Side-chain changes in an antibody Fv modelled against urease

The surface that this antibody Fv covers on its target, urease, comprises a short helix, the glycine- and cysteine-rich loop that follows it, and a helical stretch near the C-terminus of the sequence shown. It offers acidic side chains, exposed backbone and small nonpolar patches.

Target sequence: MLQLRPNCECCDRDLAPGSRDAMICTFECTFCADCADTRFQGACPNCGGELVRRPVRPASKLETYPASQERVRKPHPECAAA

Starting Fv: VH: QVQLVQSGAEVKKPGSSVKVSCKASGGTDSSGRVSWVRQAPGQGLEWMGWIFPYNGVTNYAQKFQGRVIITADESSNTAYMELNSLKSEDTAVYYCAKSALEIDKKTKKKVAVSMDIWGQGTMVTVSS VL: DIVLTQTPLSLPVSLGDQASISCRSSQSLVSSNGTNRLHWYLQKPGQSPKLLIYKVSNRASGVPDRFSGSGSGTDFTLKISRVEAEDLGVYFCSQNLRGTRVTFGAGTKLELK

Backbone model:
């Protein structure tokens, strides 16, 4: 089942299950669209594959199949604060 | 700022291998992918692949899959491109390039612009 | 692979002319966040390529305002309002949609008549 992670791995921005701002790789590493574009230029730093828009889970399905609450951050050099 | 300095020109025989180095110097920002691009004499630019230096993750152009190996040594800020089974068609200048984070004047955010830092190029000649 | 077709391949000009170079992509270059990932490089004789414009219309640091880029989707244009001698060389368009595969156009040589 597609894991709906709650945050951007890079900037920690919240990415609600209904957000159209979440980008994922084939291994479900999750970034906001801004970080995916401006920090990684569309390539996942973990697997090297593409980052694509995460599908939105219909609200009626979230009661039975809730989003993940596990926040993931990794110290990617591209994500370092200004 | 960051400069990319490549190893010197090489003359190789068909069937052999070449390994070109690319050292980042003159700056503190070593983040982001290092890409390799080649240019045959009188021809255009051809992307070969890239590496994320800090974890070794690579992506290769299909044309070079199985012949190219891109590696990095983070401790020396050096990336390497090795091309095996050389043919005369591999005669080219080989460039390394990377993106730096710059402040976008319109949005005031840091962005990785496309390949904006290039090495000086390494001529590799493959001849019998 | 995404193919980039540049026209013309050779563009003779006089200094002071306006110049216009076209790049057409075999696929849309609009990413999922709405940006067009099309870039322009200039390679002067004997030099490495230098980034001129990124994401269609953003000038790289130090690039004069006589250079402008426009377009979206599959059709893109680079314009030089008044060509100077330092602008001569070969112009390449490039795409990095999703960042996993990069391609270049064949180049347009800007040269004196």
């Amino acid at each position: 089942m597609l894991q709906l992670r709650p945050n951007c791995e890079c900037c920690d921005r919240d990415l609600a299950p209904g957000s159209r701002d979440a980008m994922i790789c084939t291994f479900e590493c999750t970034f906001c669209a801004d970080c995916a574009d401006t920090r990684f230029q569309g390539a996942c730093p973990n697997c090297g594959g593409e980052l694509v828009r995460r599908p939105v889970r219909p609200a009626s399905k979230l009661e039975t199949y809730p989003a993940s609450q596990e926040r993931v951050r990794k110290p990617h050099p591209e994500c370092a604060a200004a | 700022q960051v400069q990319l300095v490549q190893s010197g020109a090489e003359v190789k025989k068909p069937g052999s291998s070449v390994k070109v180095s690319c050292k980042a110097s003159g700056g503190t920002d070593s983040s982001g992918r290092v890409s390799w691009v080649r240019q045959a004499p009188g021809q255009g630019l051809e992307w070969m692949g890239w590496i994320f230096p800090y974890n070794g993750v690579t992506n290769y152009a299909q044309k070079f899959q199985g012949r190219v190996i891109i590696t990095a040594d983070e401790s020396s800020n050096t990336a390497y491109m090795e091309l095996n089974s050389l043919k005369s068609e591999d005669t080219a200048v080989y460039y390394c390039a990377k993106s730096a984070l710059e402040i976008d004047k319109k949005t005031k955010k840091k962005v990785a612009v496309s390949m904006d830092i290039w090495g000086q190029g390494t001529m590799v000649t493959v001849s019998s | 692979d995404i193919v980039l077709t540049q026209t013309p391949l050779s563009l003779p000009v006089s200094l002071g002319d306006q110049a216009s170079i076209s790049c057409r992509s075999s696929q849309s270059l609009v990413s999922s966040n709405g940006t067009n990932r099309l870039h322009w490089y200039l390679q002067k004789p004997g030099q490495s390529p230098k980034l001129l414009i990124y994401k269609v219309s953003n000038r790289a640091s130090g690039v004069p305002d006589r250079f402008s880029g426009s377009g979206s989707g599959t059709d893109f244009t680079l314009k030089i309002s008044r060509v100077e001698a330092e602008d001569l060389g070969v112009y390449f368009c490039s795409q990095n949609l999703r960042g996993t595969r990069v391609t270049f156009g064949a180049g347009t040589k800007l040269e004196l008549k």

Numbering runs sequentially along each chain and follows no antibody scheme. In the starting model, heavy-chain CDR-H2 lies across the target loop from Ala43 to Gly48 and reaches Pro77 and Glu78. CDR-H3 meets target Thr38 and Gln41, while basic light-chain residues pair with target Asp37 and Glu50. All structures and effects on binding described here come from computation, not from experiment.

Variant 1. Heavy-chain Tyr54Glu, in CDR-H2, scores far below the starting design. The tyrosine rests against target Pro77 and Glu78 and hydrogen-bonds to the latter. The variant has no reliable pose, but removing the ring and bringing a negative charge near Glu78 are both plausible costs.

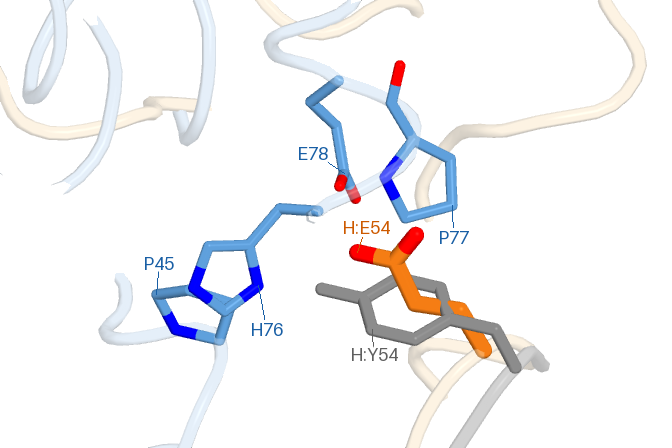
Heavy-chain Tyr54Glu overlaid on the earlier pose, with the old side chain gray, the new one orange, and target Pro45, His76, Pro77 and Glu78 blue. Throughout, dashed lines are the polar contacts of just the one model drawn; some don't hold up in repeat predictions, and the text doesn't count them.

Variant 2. With heavy-chain Lys110Leu, in CDR-H3, predicted affinity is much lower than at the start. The lysine touches target Ala82, and the leucine variant cannot be placed with confidence. Leucine would ordinarily suit an alanine neighbour, so this contact does not explain the loss.

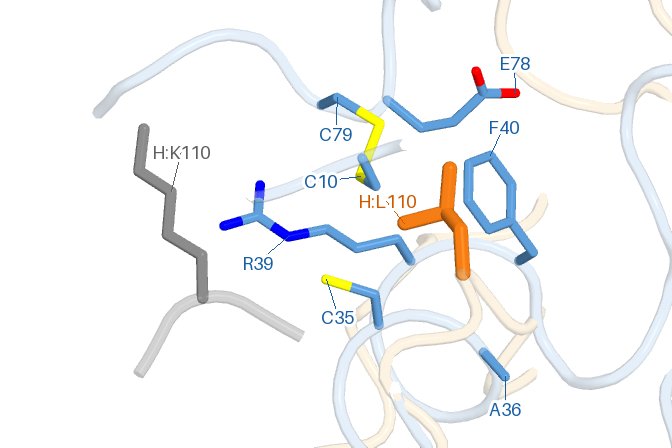
Heavy-chain Lys110Leu overlaid on the earlier pose, with target residues including Arg39, Phe40, Glu78 and Cys79.

Variant 3. Heavy-chain Tyr54Gln sends computed binding sharply down from the starting level. Glutamine is neutral and can donate a hydrogen bond, but it lacks the flat ring that tyrosine lays on target Pro77. Although the pose is uncertain, the result suggests that negative charge is not the only difficulty with glutamate here.

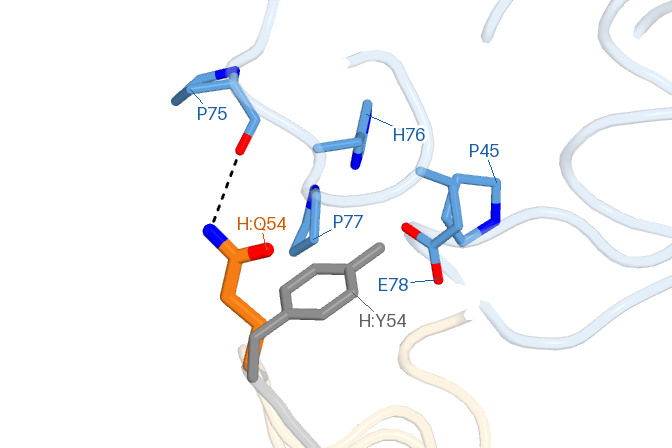
Heavy-chain Tyr54Gln with target Pro45 and Pro75 through Glu78.

Variant 4. Heavy-chain Lys109His, in CDR-H3, is predicted to be very damaging to the starting design. The lysine forms a salt bridge with target Asp34 while sitting near the like charge of target Arg13. Histidine is shorter and mostly neutral, so it may give up more attraction than it relieves repulsion, though no dependable pose confirms this.

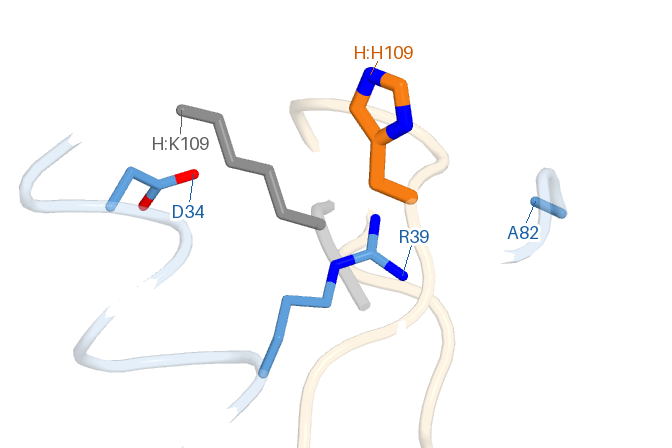
Heavy-chain Lys109His superimposed on the earlier pose, with target Asp34, Arg39 and Ala82.

Variant 5. Heavy-chain Arg33Asn, in CDR-H1, is far inferior to the start by the score. The arginine only grazes target Phe40, Gln41 and Ala43, and the variant's placement is unresolved. Such light contact does not account for the drop; the arginine's reach or charge may matter on this acidic surface.

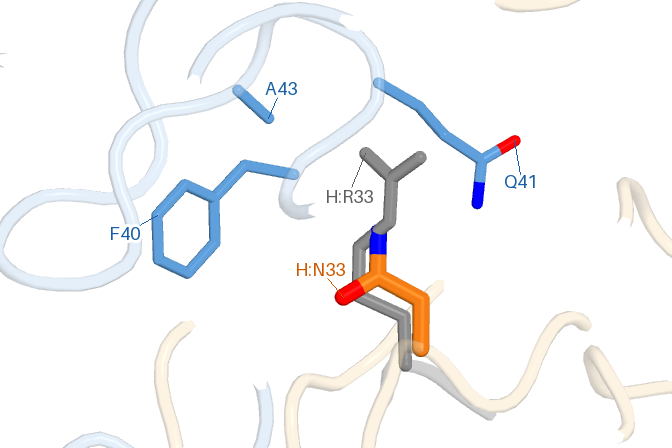
Heavy-chain Arg33Asn overlaid on the earlier pose, with target Phe40, Gln41 and Ala43.

Variant 6. Light-chain Gly99Lys, in CDR-L3, gives much lower predicted affinity than the starting design. The glycine makes slight contact with target Gln41, Gly42 and Ala43. A long side chain could crowd this loop or disturb a backbone shape that glycine permits, but the model is too uncertain to distinguish these possibilities.

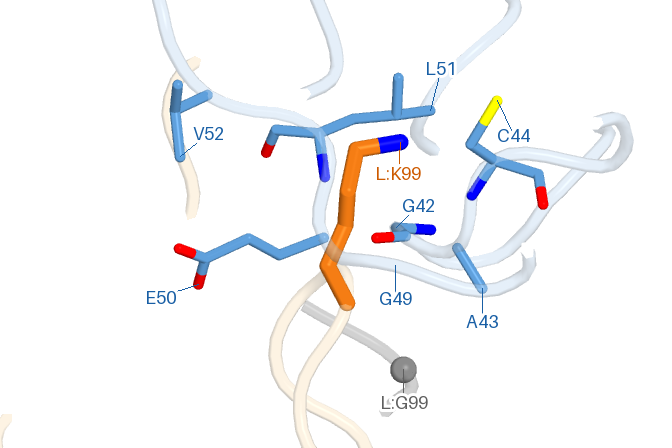
Light-chain Gly99Lys superimposed on the earlier pose, with target Gly42 through Cys44 and Gly49 through Val52.

Variant 7. After heavy-chain Gly32Thr, in CDR-H1, computed binding goes far down relative to the start. The glycine just brushes target Glu78, and no trustworthy pose emerges with threonine. The contact explains little, although a β-branched residue might strain the antibody loop.

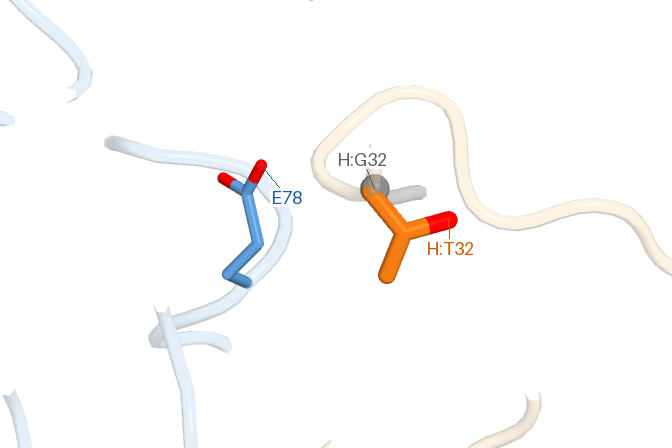
Heavy-chain Gly32Thr overlaid on the earlier pose, with target Glu78.

Variant 8. Heavy-chain Tyr54Phe scores far below the starting design. Phenylalanine keeps the ring but lacks the hydroxyl suited to hydrogen bonding with target Glu78. The complex is not confidently modelled, yet so small a chemical difference suggests that the hydroxyl matters in this setting.

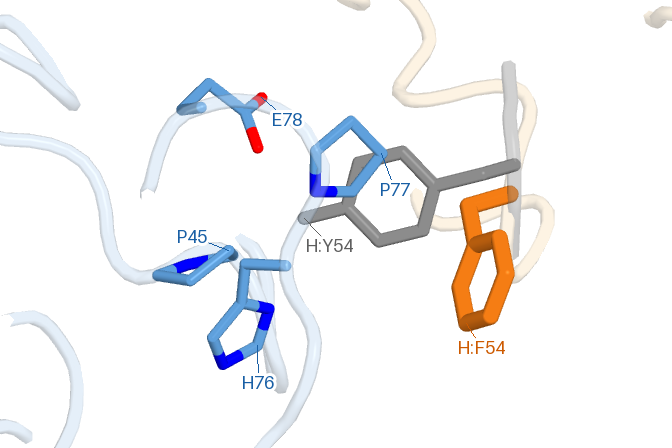
Heavy-chain Tyr54Phe superimposed on the earlier pose, with target Pro45, His76, Pro77 and Glu78.

Variant 9. For heavy-chain Tyr54Ile, predicted affinity is much lower than for the starting design. Isoleucine offers target Pro77 and Glu78 neither an aromatic face nor a polar tip, and its position remains uncertain. Hydrophobic bulk alone appears insufficient.

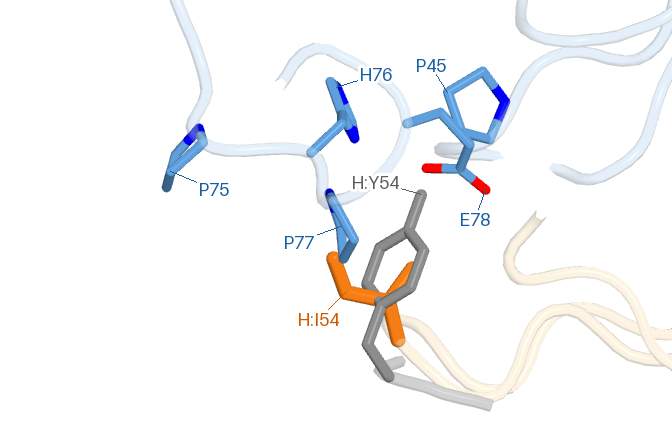
Heavy-chain Tyr54Ile overlaid on the earlier pose, with target Pro45 and Pro75 through Glu78.

Variant 10. Light-chain Arg98Leu, in CDR-L3, is predicted to be strongly damaging, leaving the start as the best design so far. The arginine lies against target Glu50 and forms a salt bridge with it, whereas leucine only skims target Gln41 and Gly42. Light-chain Thr100 also loses its contact with Glu50. The charge pair probably anchors this part of the interface.

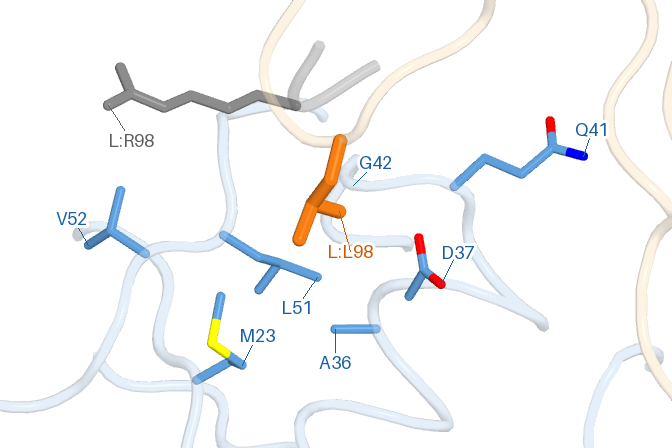
Light-chain Arg98Leu with target residues including Met23, Asp37, Gln41 and Gly42.

Variant 11. Heavy-chain Phe52Arg, in CDR-H2, scores above the starting design. Phenylalanine sits against target Cys44, Pro45 and Glu78. Arginine keeps the Pro45 packing, hydrogen-bonds to that residue's backbone and to target His76, and forms a salt bridge with Glu78. Its aliphatic stem and charged tip probably suit this mixed patch better than a nonpolar ring does. Nearby, heavy-chain Tyr54 leaves Glu78 and hydrogen-bonds to the target Pro75 backbone. Heavy-chain Arg33 gains a hydrogen bond to the target Phe40 backbone, and light-chain Asn33 meets target Ala33. The change is carried forward.

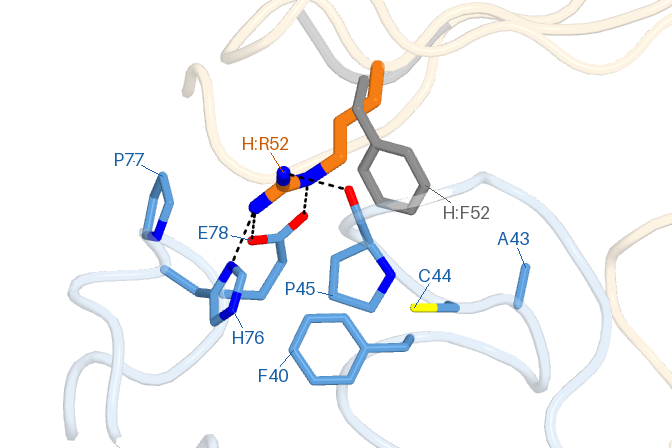
Heavy-chain Phe52Arg with target residues including Cys44, Pro45, His76 and Glu78.

Variant 12. Heavy-chain Trp50Tyr, in CDR-H2, is far inferior by the score to the best design so far, which now carries heavy-chain Arg52. The tryptophan covers target Ala43 and Gly48; the tyrosine variant has no well-defined pose. These small residues leave the loop backbone accessible, and a broad indole may cover it better than a smaller ring can.

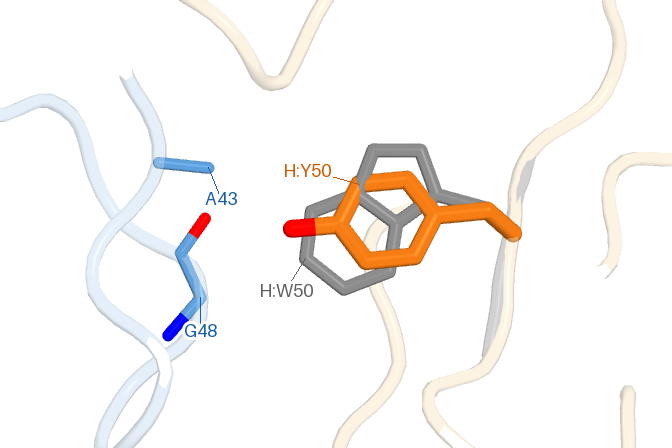
Heavy-chain Trp50Tyr superimposed on the earlier pose, with target Ala43 and Gly48.

Variant 13. With heavy-chain Ser114Asn, in CDR-H3, computed binding goes up from the best design so far. Serine scarcely reaches target Gln41, while the longer asparagine rests against it and hydrogen-bonds to it. Heavy-chain Ala112 also trades its packing on Gln41 for a hydrogen bond from its own backbone. These polar contacts apparently outweigh the loss of light-chain Asn33 packing on target Ala33 and of a hydrogen bond between light-chain Thr35 and target Asp37. The change is kept alongside Phe52Arg.

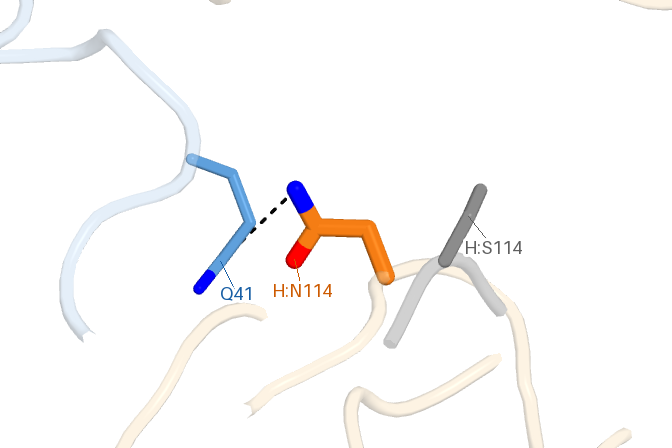
Heavy-chain Ser114Asn with target Gln41.

Variant 14. Heavy-chain Ser31Leu, in CDR-H1, has much lower predicted affinity than the best design so far, with its two retained changes. The serine fits against target Pro77 and Glu78. Leucine may be too bulky or too nonpolar beside the carboxylate, although its placement cannot be trusted.

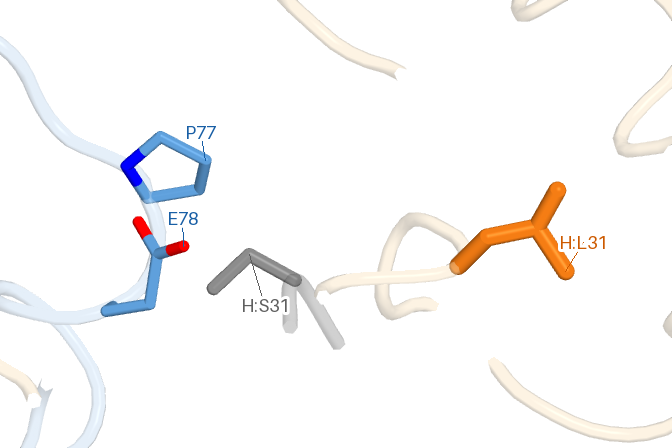
Heavy-chain Ser31Leu overlaid on the earlier pose, with target Pro77 and Glu78.

Variant 15. Heavy-chain Arg52Glu scores far below the best design so far. Glutamate cannot donate hydrogen bonds as arginine can to the target Pro45 backbone and His76, and it would face target Glu78 with a like charge. No reliable pose is available, but the result fits a preference for a positively charged donor here.

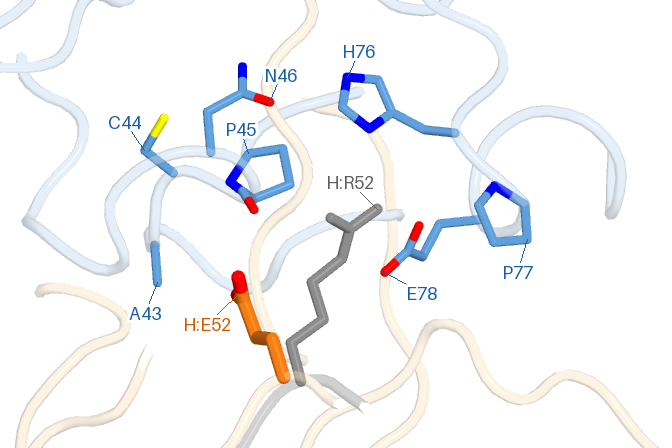
Heavy-chain Arg52Glu superimposed on the earlier pose, with target residues including Pro45, His76 and Glu78.

Variant 16. Heavy-chain Leu101Phe, in CDR-H3, is predicted to be tolerated, scoring about level with the best design so far. Phenylalanine keeps leucine's contact with target Ala81 and adds one with target Arg39. Around target Gln41, heavy-chain Arg33 gains packing, heavy-chain Ala112 exchanges its hydrogen bond for packing, and heavy-chain Asn114 replaces its packing and side-chain hydrogen bond with a backbone hydrogen bond. Gains and losses seem to cancel, and leucine stays.

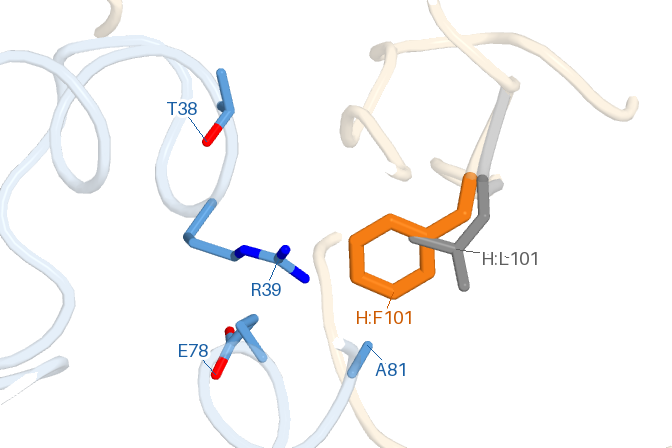
Heavy-chain Leu101Phe with target Thr38, Arg39, Glu78 and Ala81.

Variant 17. Heavy-chain Tyr54Asp takes computed binding steeply down from the best design so far. Both residues touch target Pro77, but the surroundings shift. Heavy-chain Arg52 loses its hydrogen bond to target His76, heavy-chain Ser31 leaves target Glu78, and heavy-chain Ala112 goes from hydrogen bonding to packing on target Gln41. Heavy-chain Leu101 gains contact with Glu78, while heavy-chain Lys109 approaches the like-charged target Arg39. A short acid in place of tyrosine plausibly unsettles the network around Glu78.

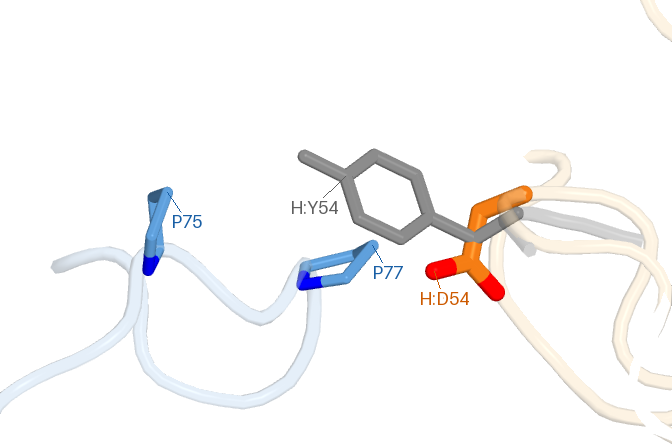
Heavy-chain Tyr54Asp with target Pro75 and Pro77.

The best design overall is variant 13, combining heavy-chain Phe52Arg and Ser114Asn. Its predicted affinity is far higher than that of the start, and its interface is modelled with confidence.

Final Fv: VH: QVQLVQSGAEVKKPGSSVKVSCKASGGTDSSGRVSWVRQAPGQGLEWMGWIRPYNGVTNYAQKFQGRVIITADESSNTAYMELNSLKSEDTAVYYCAKSALEIDKKTKKKVAVNMDIWGQGTMVTVSS VL: DIVLTQTPLSLPVSLGDQASISCRSSQSLVSSNGTNRLHWYLQKPGQSPKLLIYKVSNRASGVPDRFSGSGSGTDFTLKISRVEAEDLGVYFCSQNLRGTRVTFGAGTKLELK

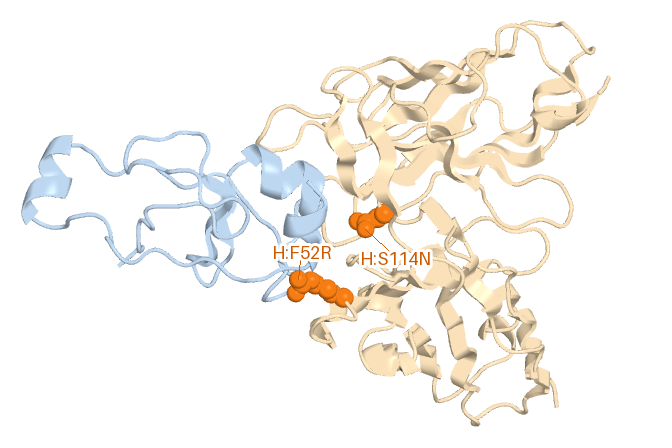
The whole final complex, with the target pale blue, the Fv pale orange, and the side chains from heavy-chain Phe52Arg and Ser114Asn as orange spheres.

The predictions favor a binder that meets this target's acidic residues with positive charge: heavy-chain Arg52 at Glu78, light-chain Arg98 at Glu50, and light-chain Arg37 and Lys55 at Asp37, although that last pair is untested by any change. They also favor hydrogen-bond partners long enough to reach the target loop, as with heavy-chain Asn114 at Gln41 and heavy-chain Arg52 at the Pro45 backbone. Heavy-chain Asn55, Asn59 and Ala112 add modelled bonds to the target backbone.

For packing, the preferred residues are heavy-chain Trp50 over target Ala43 and Gly48, and heavy-chain Tyr54 on target Pro77. Every replacement tried for that tyrosine scores far lower, though its final contacts do not fully explain why. Heavy-chain position 101 accepts either leucine or phenylalanine.

The predictions disfavor acids at heavy-chain positions 52 and 54, loss of the salt bridge to target Glu50, and the larger side chains tried at heavy-chain Ser31, heavy-chain Gly32 and light-chain Gly99. They also favor keeping heavy-chain Arg33, Lys109 and Lys110, although each of those preferences rests on a single replacement with an uncertain pose.